# A minibinder at the strand edge of a DUF7124 domain

The starting design is a 74-residue minibinder that lays its N-terminal strand along a strand of its target, a DUF7124 domain-containing protein from unclassified Halobacteriales.

Target sequence: MAPAAGTMTLVIGFGALRRLADPAAAVADAENWSAALGVTAEDGTELRTFLDRNGVDPGFVAGGERLVNALVTVRQRVTTDRHVFVGATPEERSIAENVGWEYLPVEDAAERAGWAITDGGDGTGDGADADINVDGDSEG

Starting design: QPFIYLSLRSANRLRKLLRFLSRYASSRRHRRQYAYASAFLEETKRYYRERLASPEGARLSAEERAAIEEFLRQ

The two are predicted to dock like this:
């Protein structure tokens, strides 16, 4: 389904970003239908290393702080009709909604956008992934 | 250490937009939004200065380093 016509800021959390099989392609794709696209992580050094190694070039990056603070800051810096956070955990959902962001689980975002994800992995591609059952598919 | 920064492409685009719109920002709300965007550019400059000075900066290609240096000169 195509995104709504209004302007949207999309921020992908690092946990969600690491779940994508081709994060560079997903970010480039999302930039085509978002007015602003960013990535955030509490561990700023790890995020920076990941972006460099994978050739991921979002429009902005926010990191090194708690998610709630990053989302408040981005909302102040980037004024669009909607602010949507793509996340991986229920805790992230609660945080995003408390500061006026819409929440979209990464599995749902990937399904709607046609992005492949690594099922059950840890986001690096090195862990055991196919045979480990991750039962919390709705927890985000 | 918290940080927020724009990609070089986004930062250059925002700089051009802000120069253009500075002639037309007439309301207090627009001037406040303008100040926030300018602060975003300054945060971005700080980030890239730190990156050039860091050990990670040694791994930048000549092309990447030149793009950062050009952005910082403007």
């Amino acid at each position: 389904m195509a995104p709504a016509a209004g302007t949207m800021t999309l921020v992908i959390g690092f946990g969600a970003l690491r779940r994508l099989a081709d994060p560079a392609a997903a970010v480039a794709d999302a930039e085509n239908w978002s007015a602003a696209l960013g990535v955030t992580a509490e561990d700023g050094t790890e995020l920076r290393t990941f972006l460099d190694r994978n050739g991921v070039d979002p429009g902005f990056v926010a990191g090194g702080e708690r998610l709630v603070n990053a989302l408040v800051t981005v909302r102040q810096r980037v004024t669009t009709d909607r602010h949507v956070f793509v996340g991986a955990t229920p805790e992230e959902r609660s945080i995003a909604e408390n500061v006026g962001w819409e929440y979209l689980p990464v599995e749902d975002a990937a399904e709607r956008a046609g992005w492949a994800i690594t099922d059950g992995g840890d986001g690096t591609g090195d862990g055991a992934d196919a045979d480990i059952n991750v039962d919390g598919d709705s927890e985000g | 250490q918290p940080f927020i920064y724009l990609s070089l492409r986004s930062a250059n685009r925002l700089r051009k937009l802000l120069r253009f719109l500075s002639r037309y920002a007439s309301s207090r709300r627009h001037r406040r939004q303008y100040a926030y965007a300018s602060a975003f550019l300054e945060e971005t400059k700080r980030y890239y200065r730190e990156r050039l000075a860091s050990p990670e900066g040694a791994r930048l290609s000549a092309e990447e380093r030149a793009a950062i240096e050009e952005f910082l000169r403007q």

The binder's Phe3, Tyr5 and Ser7 make backbone hydrogen bonds to the target's Gly63, Val61 and Gly59, respectively, and Ser10 of the binder's first helix also bonds to the Gly59 backbone. From the second helix, Phe40 rests against target Phe60 and Arg77, Glu43 forms a salt bridge with Arg77, and Tyr47 leans on target Arg48. Farther along, binder Arg51 pairs with target Asp52, and binder Glu56 with Arg48. All structures and binding effects here are computed, and none has been tested experimentally.

## The paired strands and their neighbours

The first mutant, Gln1→Arg/Phe3→Trp/Tyr5→Lys/Glu43→Asn, is far less likely to bind than the starting design, by the model. It has no reliable pose, so we know only what was replaced: aromatic residues against target Gly44, Gly63 and Val61, and the acid that paired with Arg77. The loss cannot be assigned to any one mutation.

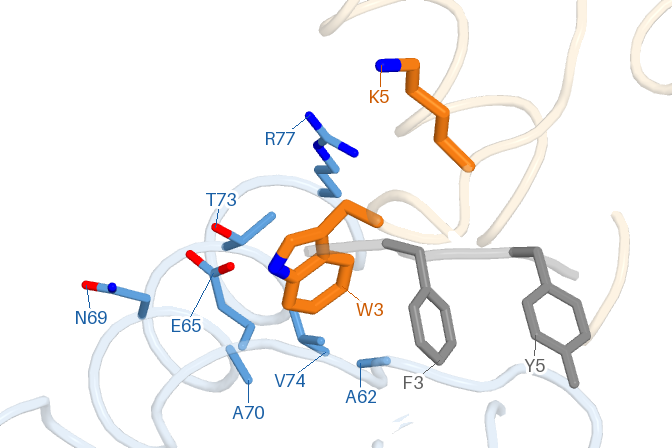
Phe3→Trp and Tyr5→Lys, with old side chains in gray, new ones in orange, and target residues including Ala62, Glu65 and Thr73 in blue. Only one of the repeated predictions is pictured each time, with dashes for its possible hydrogen bonds; the text goes by what most predictions agree on, which may be fewer bonds.

Pro2→Val/Phe3→Leu/Tyr5→Phe/Leu6→Ile also makes predicted binding much less likely. The original residues run along the target from Glu65 to Gly59, and their replacements cannot be placed with confidence. The chemistry stays largely hydrophobic, which suggests that hydrophobicity alone is not enough on this strand.

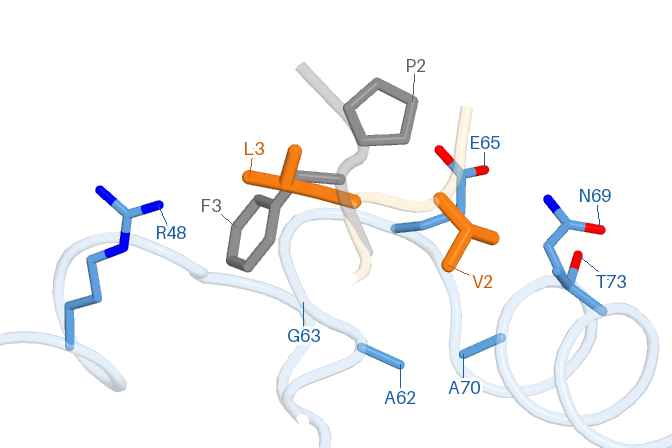
Phe3→Leu and Pro2→Val, shown with target Arg48, Ala62, Gly63 and Glu65.

With Tyr5→Trp/Ser7→His/Gln33→Ser/Tyr47→Ala, the modelled chance of binding falls sharply, and no dependable pose emerges. Larger rings replace the residues against target Val61 and Gly59, while the tyrosine that met Arg48 shrinks to alanine. Crowding and lost packing are both plausible causes.

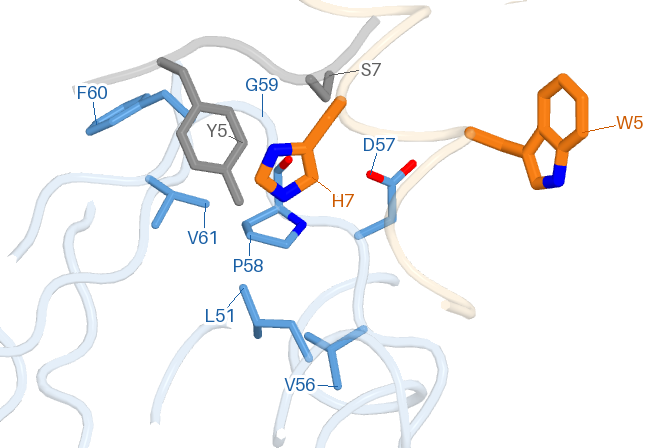
Ser7→His and Tyr5→Trp, overlaid on the earlier pose beside target Pro58, Gly59 and Val61.

Ser10→Thr is less likely to bind than the start, according to the model. Threonine keeps serine's hydrogen bond and packing at target Gly59, so the local contacts do not explain the drop. Elsewhere, binder Arg51 comes close to target Arg48, a meeting of positive charges that may contribute.

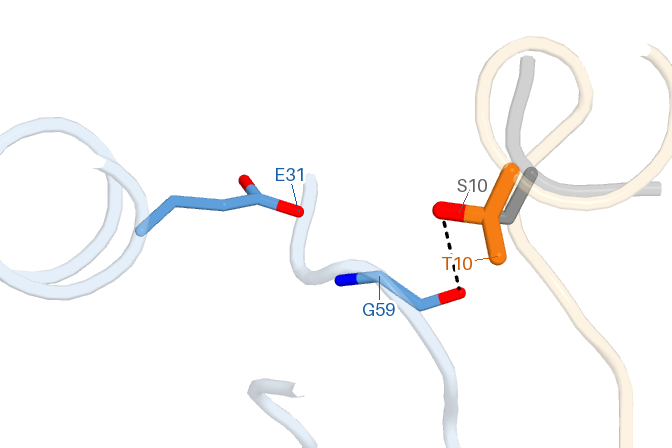
Ser10→Thr with target Glu31 and Gly59.

For Gln1→Leu/Ile4→Met/Gln33→Arg/Phe40→Val, the model finds binding far less likely. Ile4 had touched target Ala62, and Phe40 had covered Phe60 and Arg77. A flexible methionine and a much smaller valine might fill that region poorly, though the mutant's placement is too uncertain to tell.

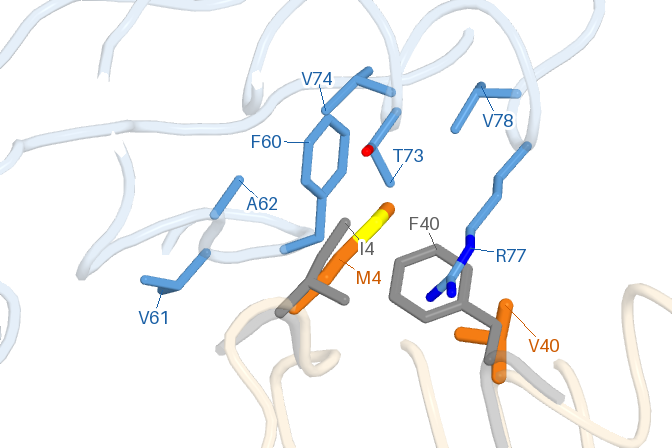
Ile4→Met and Phe40→Val among target Phe60, Ala62, Thr73 and Arg77.

Pro2→Ile/Ile4→Ala/Gln33→Leu/Phe40→Leu likewise comes out much less likely to bind, with no trustworthy pose. It trims the side chain against target Ala62 and removes the ring against Phe60, but it also replaces the proline beside Glu65, so lost hydrophobic packing is only one possible reading.

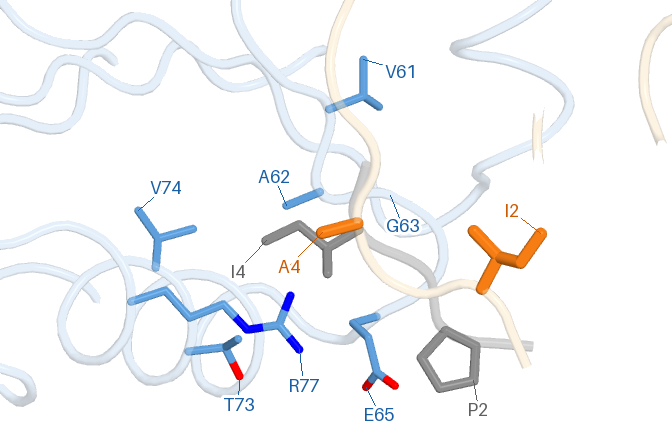
Ile4→Ala and Pro2→Ile with target Ala62, Glu65 and Thr73.

Phe3→Thr, on its own, leaves the design far less likely to bind in the model. Phenylalanine lay against target Gly44 and Gly63, whereas the threonine mutant finds no convincing position. Glycines leave the backbone exposed as a fairly flat surface, which a broad ring probably covers better than a short, polar branch.

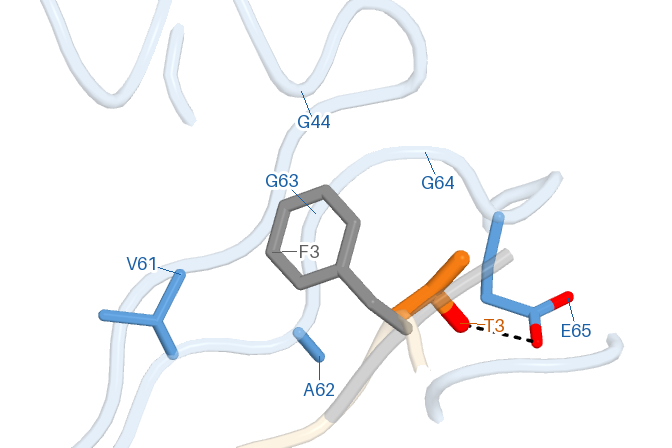
Phe3→Thr near target Gly44, Ala62 and Gly63.

## Around target Arg77 and Ala62

Glu43→Asp is more likely to bind, by the model, and becomes the running best. The salt bridge to target Arg77 persists with a side chain one methylene shorter, while binder Ser10 loses its hydrogen bond to Gly59. Aspartate may hold the charge in place with less flexibility to give up, although the contacts alone do not account for the gain.

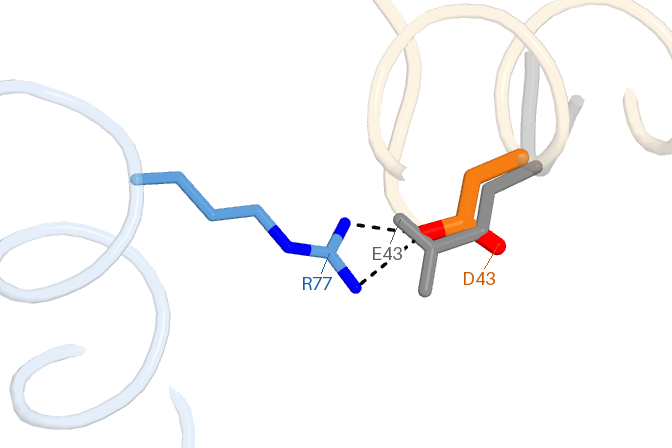
Glu43→Asp beside target Arg77.

On this new background, Asp43→Gln greatly lowers the predicted likelihood of binding. The salt bridge to target Arg77 becomes a hydrogen bond from a neutral amide, and the return of binder Ser10's contacts with Gly59 does not compensate. The negative charge appears to matter, and Asp43 stays.

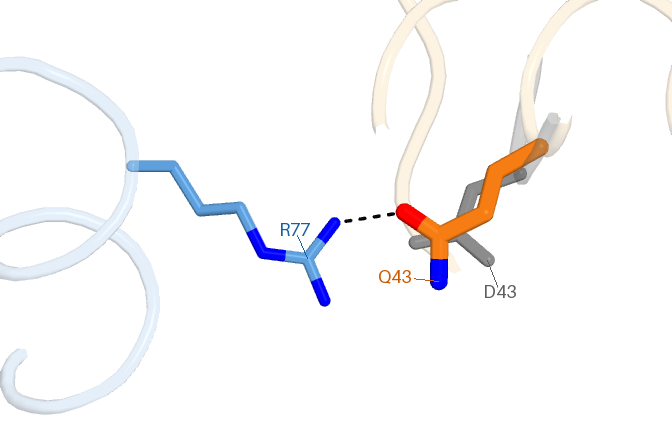
Asp43→Gln beside target Arg77.

The model rates Ile4→Leu less likely to bind than the running best. Leucine still touches target Ala62, but binder Arg51 loses its salt bridge with Asp52. Isoleucine branches at the β-carbon, a shape that suits strands, and this may be why its isomer is a poorer fit.

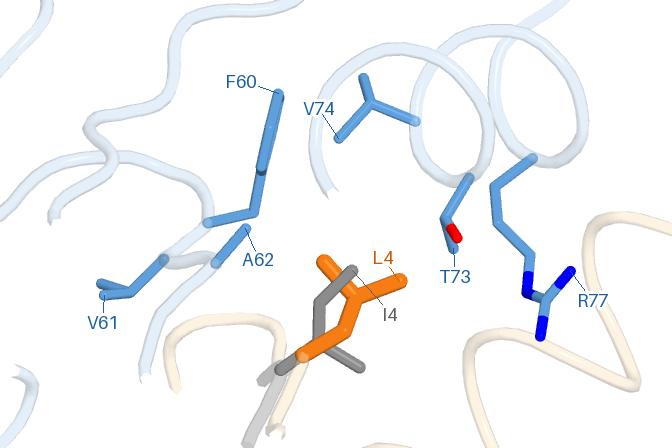
Ile4→Leu with target Phe60, Ala62 and Thr73.

Gln1→Lys/Phe3→Pro/Ile4→Gly/Tyr47→Gln is predicted to be far less likely to bind, and its pose is unresolved. Phe3 had paired with the backbone of target Gly63, and Ile4 had rested on Ala62. Proline has no amide hydrogen to donate and glycine has no side chain to pack, so a disrupted strand is a reasonable guess.

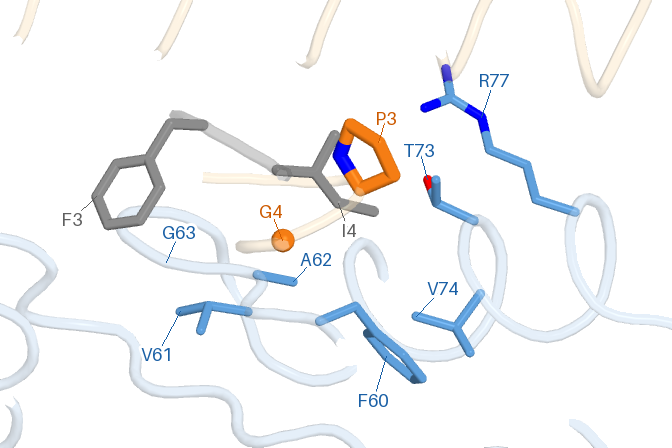
Phe3→Pro and Ile4→Gly, overlaid on the earlier pose along target Val61, Ala62 and Gly63.

Gln33→Leu/Tyr36→Asn/Ala37→Thr/Ser38→Leu makes binding more likely in the model, and these mutations join Asp43 in the running best. Where Tyr36 lay against target Gln76, Asn36 meets Arg77 and hydrogen-bonds to Thr79. Leu33 only grazes Thr79, and positions 37 and 38 make no lasting target contact before or after. Binder Ile4 also gains packing with Thr73, and Ser10 recovers its hold on Gly59. A small amide suits this polar patch, but no mutant separates Asn36 from its companions.

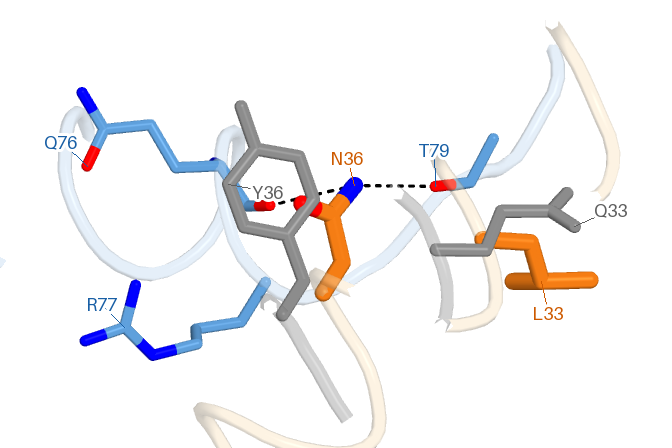
Tyr36→Asn and Gln33→Leu with target Gln76, Arg77 and Thr79.

Ile4→Leu, made now on the updated running best, is far less likely to bind by the model's estimate. Leucine keeps target Ala62 but trades Thr73 for Phe60 and Arg77. Meanwhile binder Phe3 loses its packing against Gly44 and Gly63, and Asn36 its bond to Thr79. Leucine seems to fit at its neighbours' expense, which could explain the larger penalty this time.

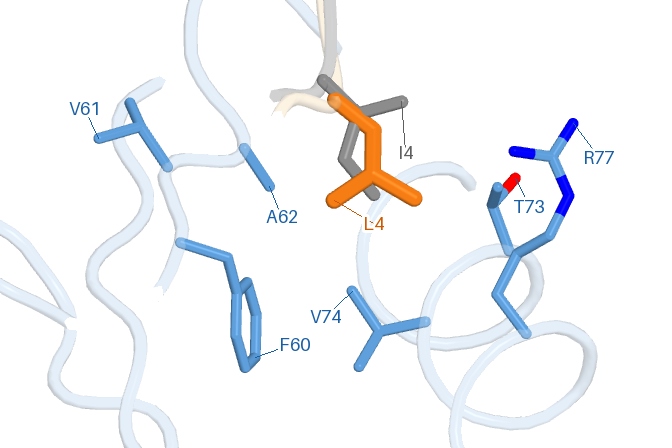
Ile4→Leu among target Phe60, Ala62, Thr73 and Arg77.

## The second helix and the ends of the strand

His30→Asn/Leu33→Tyr/Phe40→Val/Arg51→Lys brings a steep fall in the computed chance of binding and yields no reliable complex. In the running best, Phe40 spans target Phe60, Arg77 and Val78, a surface that valine would struggle to cover. That makes it a natural suspect, though the other mutations may share the cost.

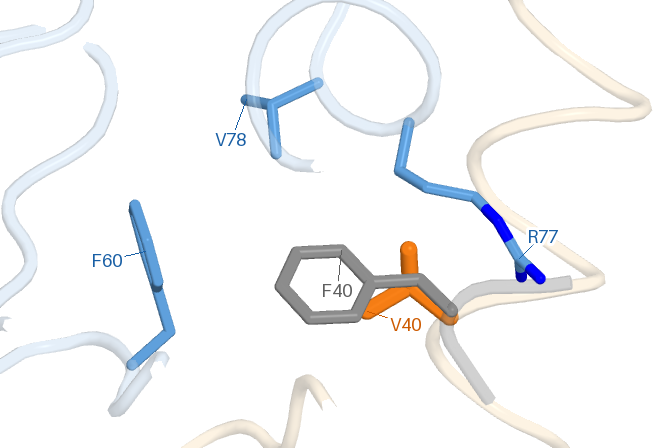
Phe40→Val with target Phe60, Arg77 and Val78.

With Arg51→Ala, binding becomes much less likely in the model. Arg51 sits near target Arg48 in the running best, so removing its charge might have been expected to help. Instead, alanine makes no persistent contact, the binder shifts, and its Asn36 no longer packs against Arg77. The arginine, which paired with target Asp52 in earlier designs, may help position the helix, but its present contacts do not explain the result.

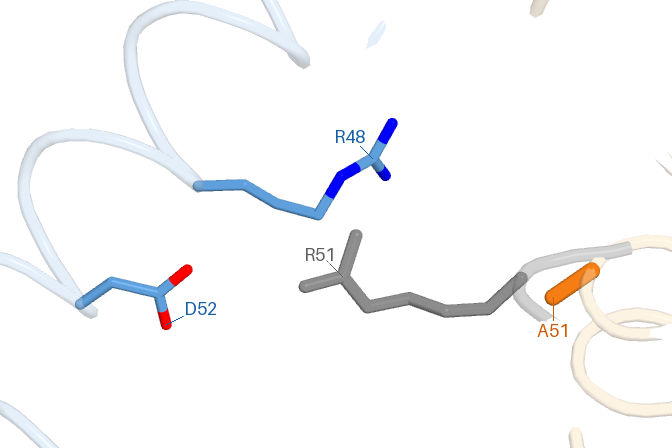
Arg51→Ala with target Arg48 and Asp52.

Ser7→Gly is also modelled as far less likely to bind. The backbone hydrogen bond to target Gly59 survives, but the packing against that residue disappears. Glycine may also loosen the loop that joins the binder's strand to its first helix.

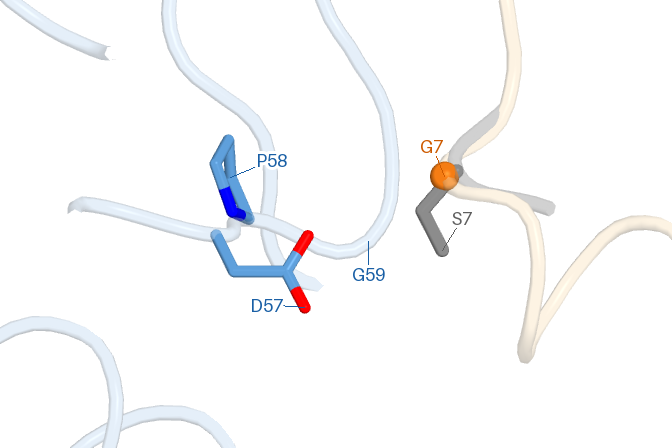
Ser7→Gly beside target Asp57, Pro58 and Gly59.

For Pro2→Ala/Tyr5→Glu/Ser10→Tyr/Ala39→Tyr, predicted binding is much less likely, and the model cannot settle on a pose. Ser10 and Ala39 lie against target Gly59 and Arg77, respectively, where tyrosines may not have room. Glutamate also puts a charge where an aromatic residue met the hydrophobic Val61.

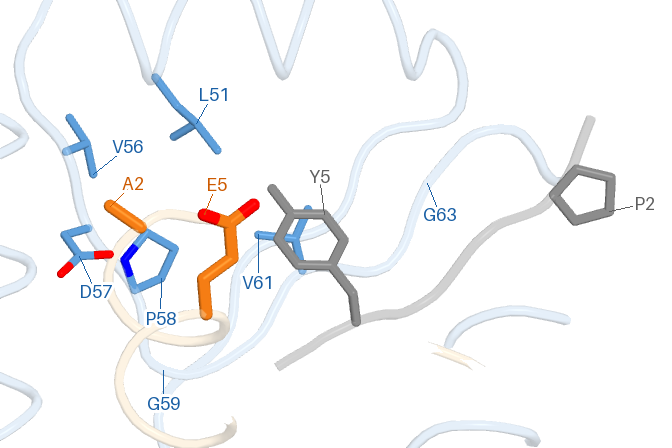
Tyr5→Glu and Pro2→Ala, overlaid on the earlier pose with target Leu51, Val61 and Gly63.

Pro2→Ala/Asp43→Glu/Tyr47→Phe/Glu56→Asp comes out far less likely to bind in the model, although the contacts change little. Ala2 stays against target Glu65 and adds a backbone hydrogen bond to Gly64, and Glu43 keeps the bridge to Arg77. Position 47 still only brushes Arg48, and position 56 has no steady partner in either design. The result agrees with the earlier preference for Asp43, but the contacts leave its size unexplained.

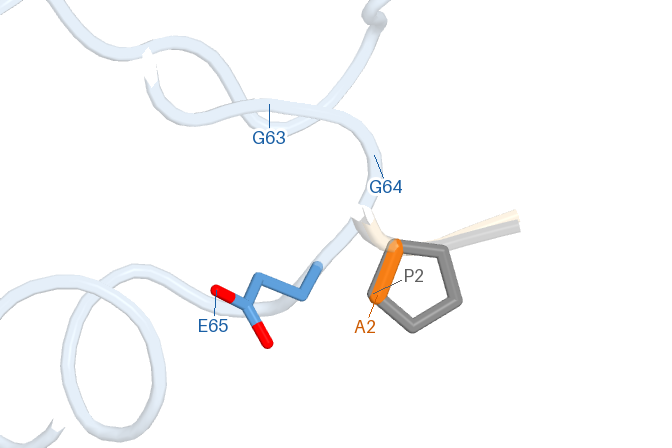
Pro2→Ala with target Gly63, Gly64 and Glu65.

Gln1→Tyr/Arg9→Lys/Ala39→Ser/Phe40→Tyr sharply reduces the modelled likelihood of binding and leaves the pose in doubt. Arg9 had formed salt bridges with target Glu31 and Asp57, which lysine's smaller charged group may not span. The new hydroxyls at binder positions 39 and 40 could also disturb the packing around target Phe60, Arg77 and Val78.

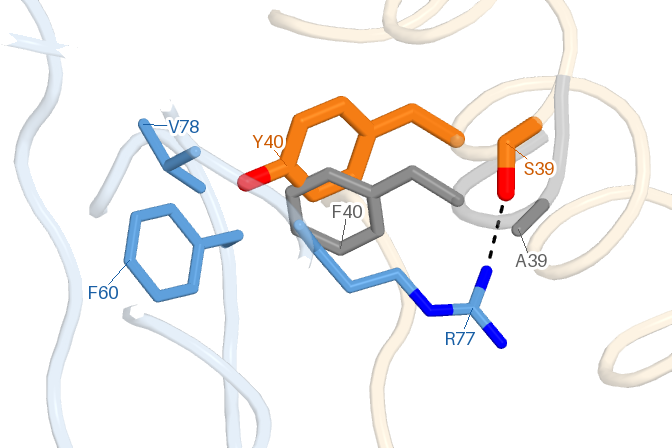
Phe40→Tyr and Ala39→Ser with target Phe60, Arg77 and Val78.

## The interface as a whole

The best design overall carries Gln33→Leu/Tyr36→Asn/Ala37→Thr/Ser38→Leu/Glu43→Asp. By the model it is far more likely to bind than the start, and its interface is predicted with confidence.

Final design: QPFIYLSLRSANRLRKLLRFLSRYASSRRHRRLYANTLAFLEDTKRYYRERLASPEGARLSAEERAAIEEFLRQ

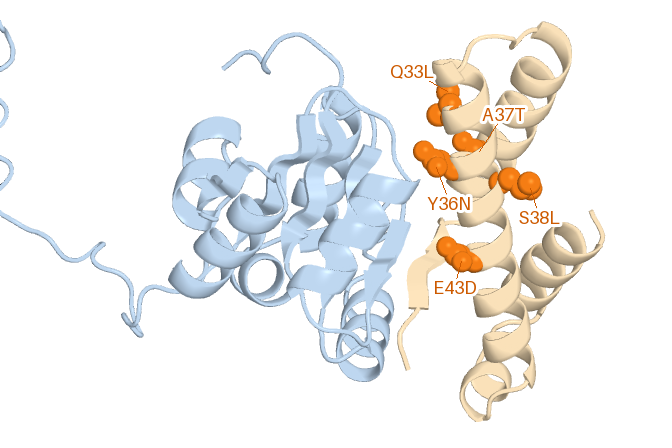
The final complex, with the target in pale blue, the binder in pale orange, and side chains that differ from the start as orange spheres.

The predictions favor a binder strand that pairs with the target from Gly59 to Gly63, with a flat ring at position 3 over Gly44 and Gly63, isoleucine at 4 against Ala62 and Thr73, and serines at 7 and 10 beside Gly59. On the second helix they favor a short acid at 43 for target Arg77 and, for less clear reasons, arginine at 51.

The favored design also has Tyr5 on target Val61, Arg9 bridging Glu31 and Asp57, Asn36 bonded to Thr79, a small Ala39 against Arg77, and Phe40 across Phe60, Arg77 and Val78. These binder positions were changed only in groups, so their individual needs are less certain.

The predictions argue against threonine at 3, leucine at 4, glycine at 7, extra bulk at 10, a neutral amide at 43 and truncation at 51. Every mutant that altered the strand fared worse, so they favor preserving it and tuning the helix that faces target Arg77.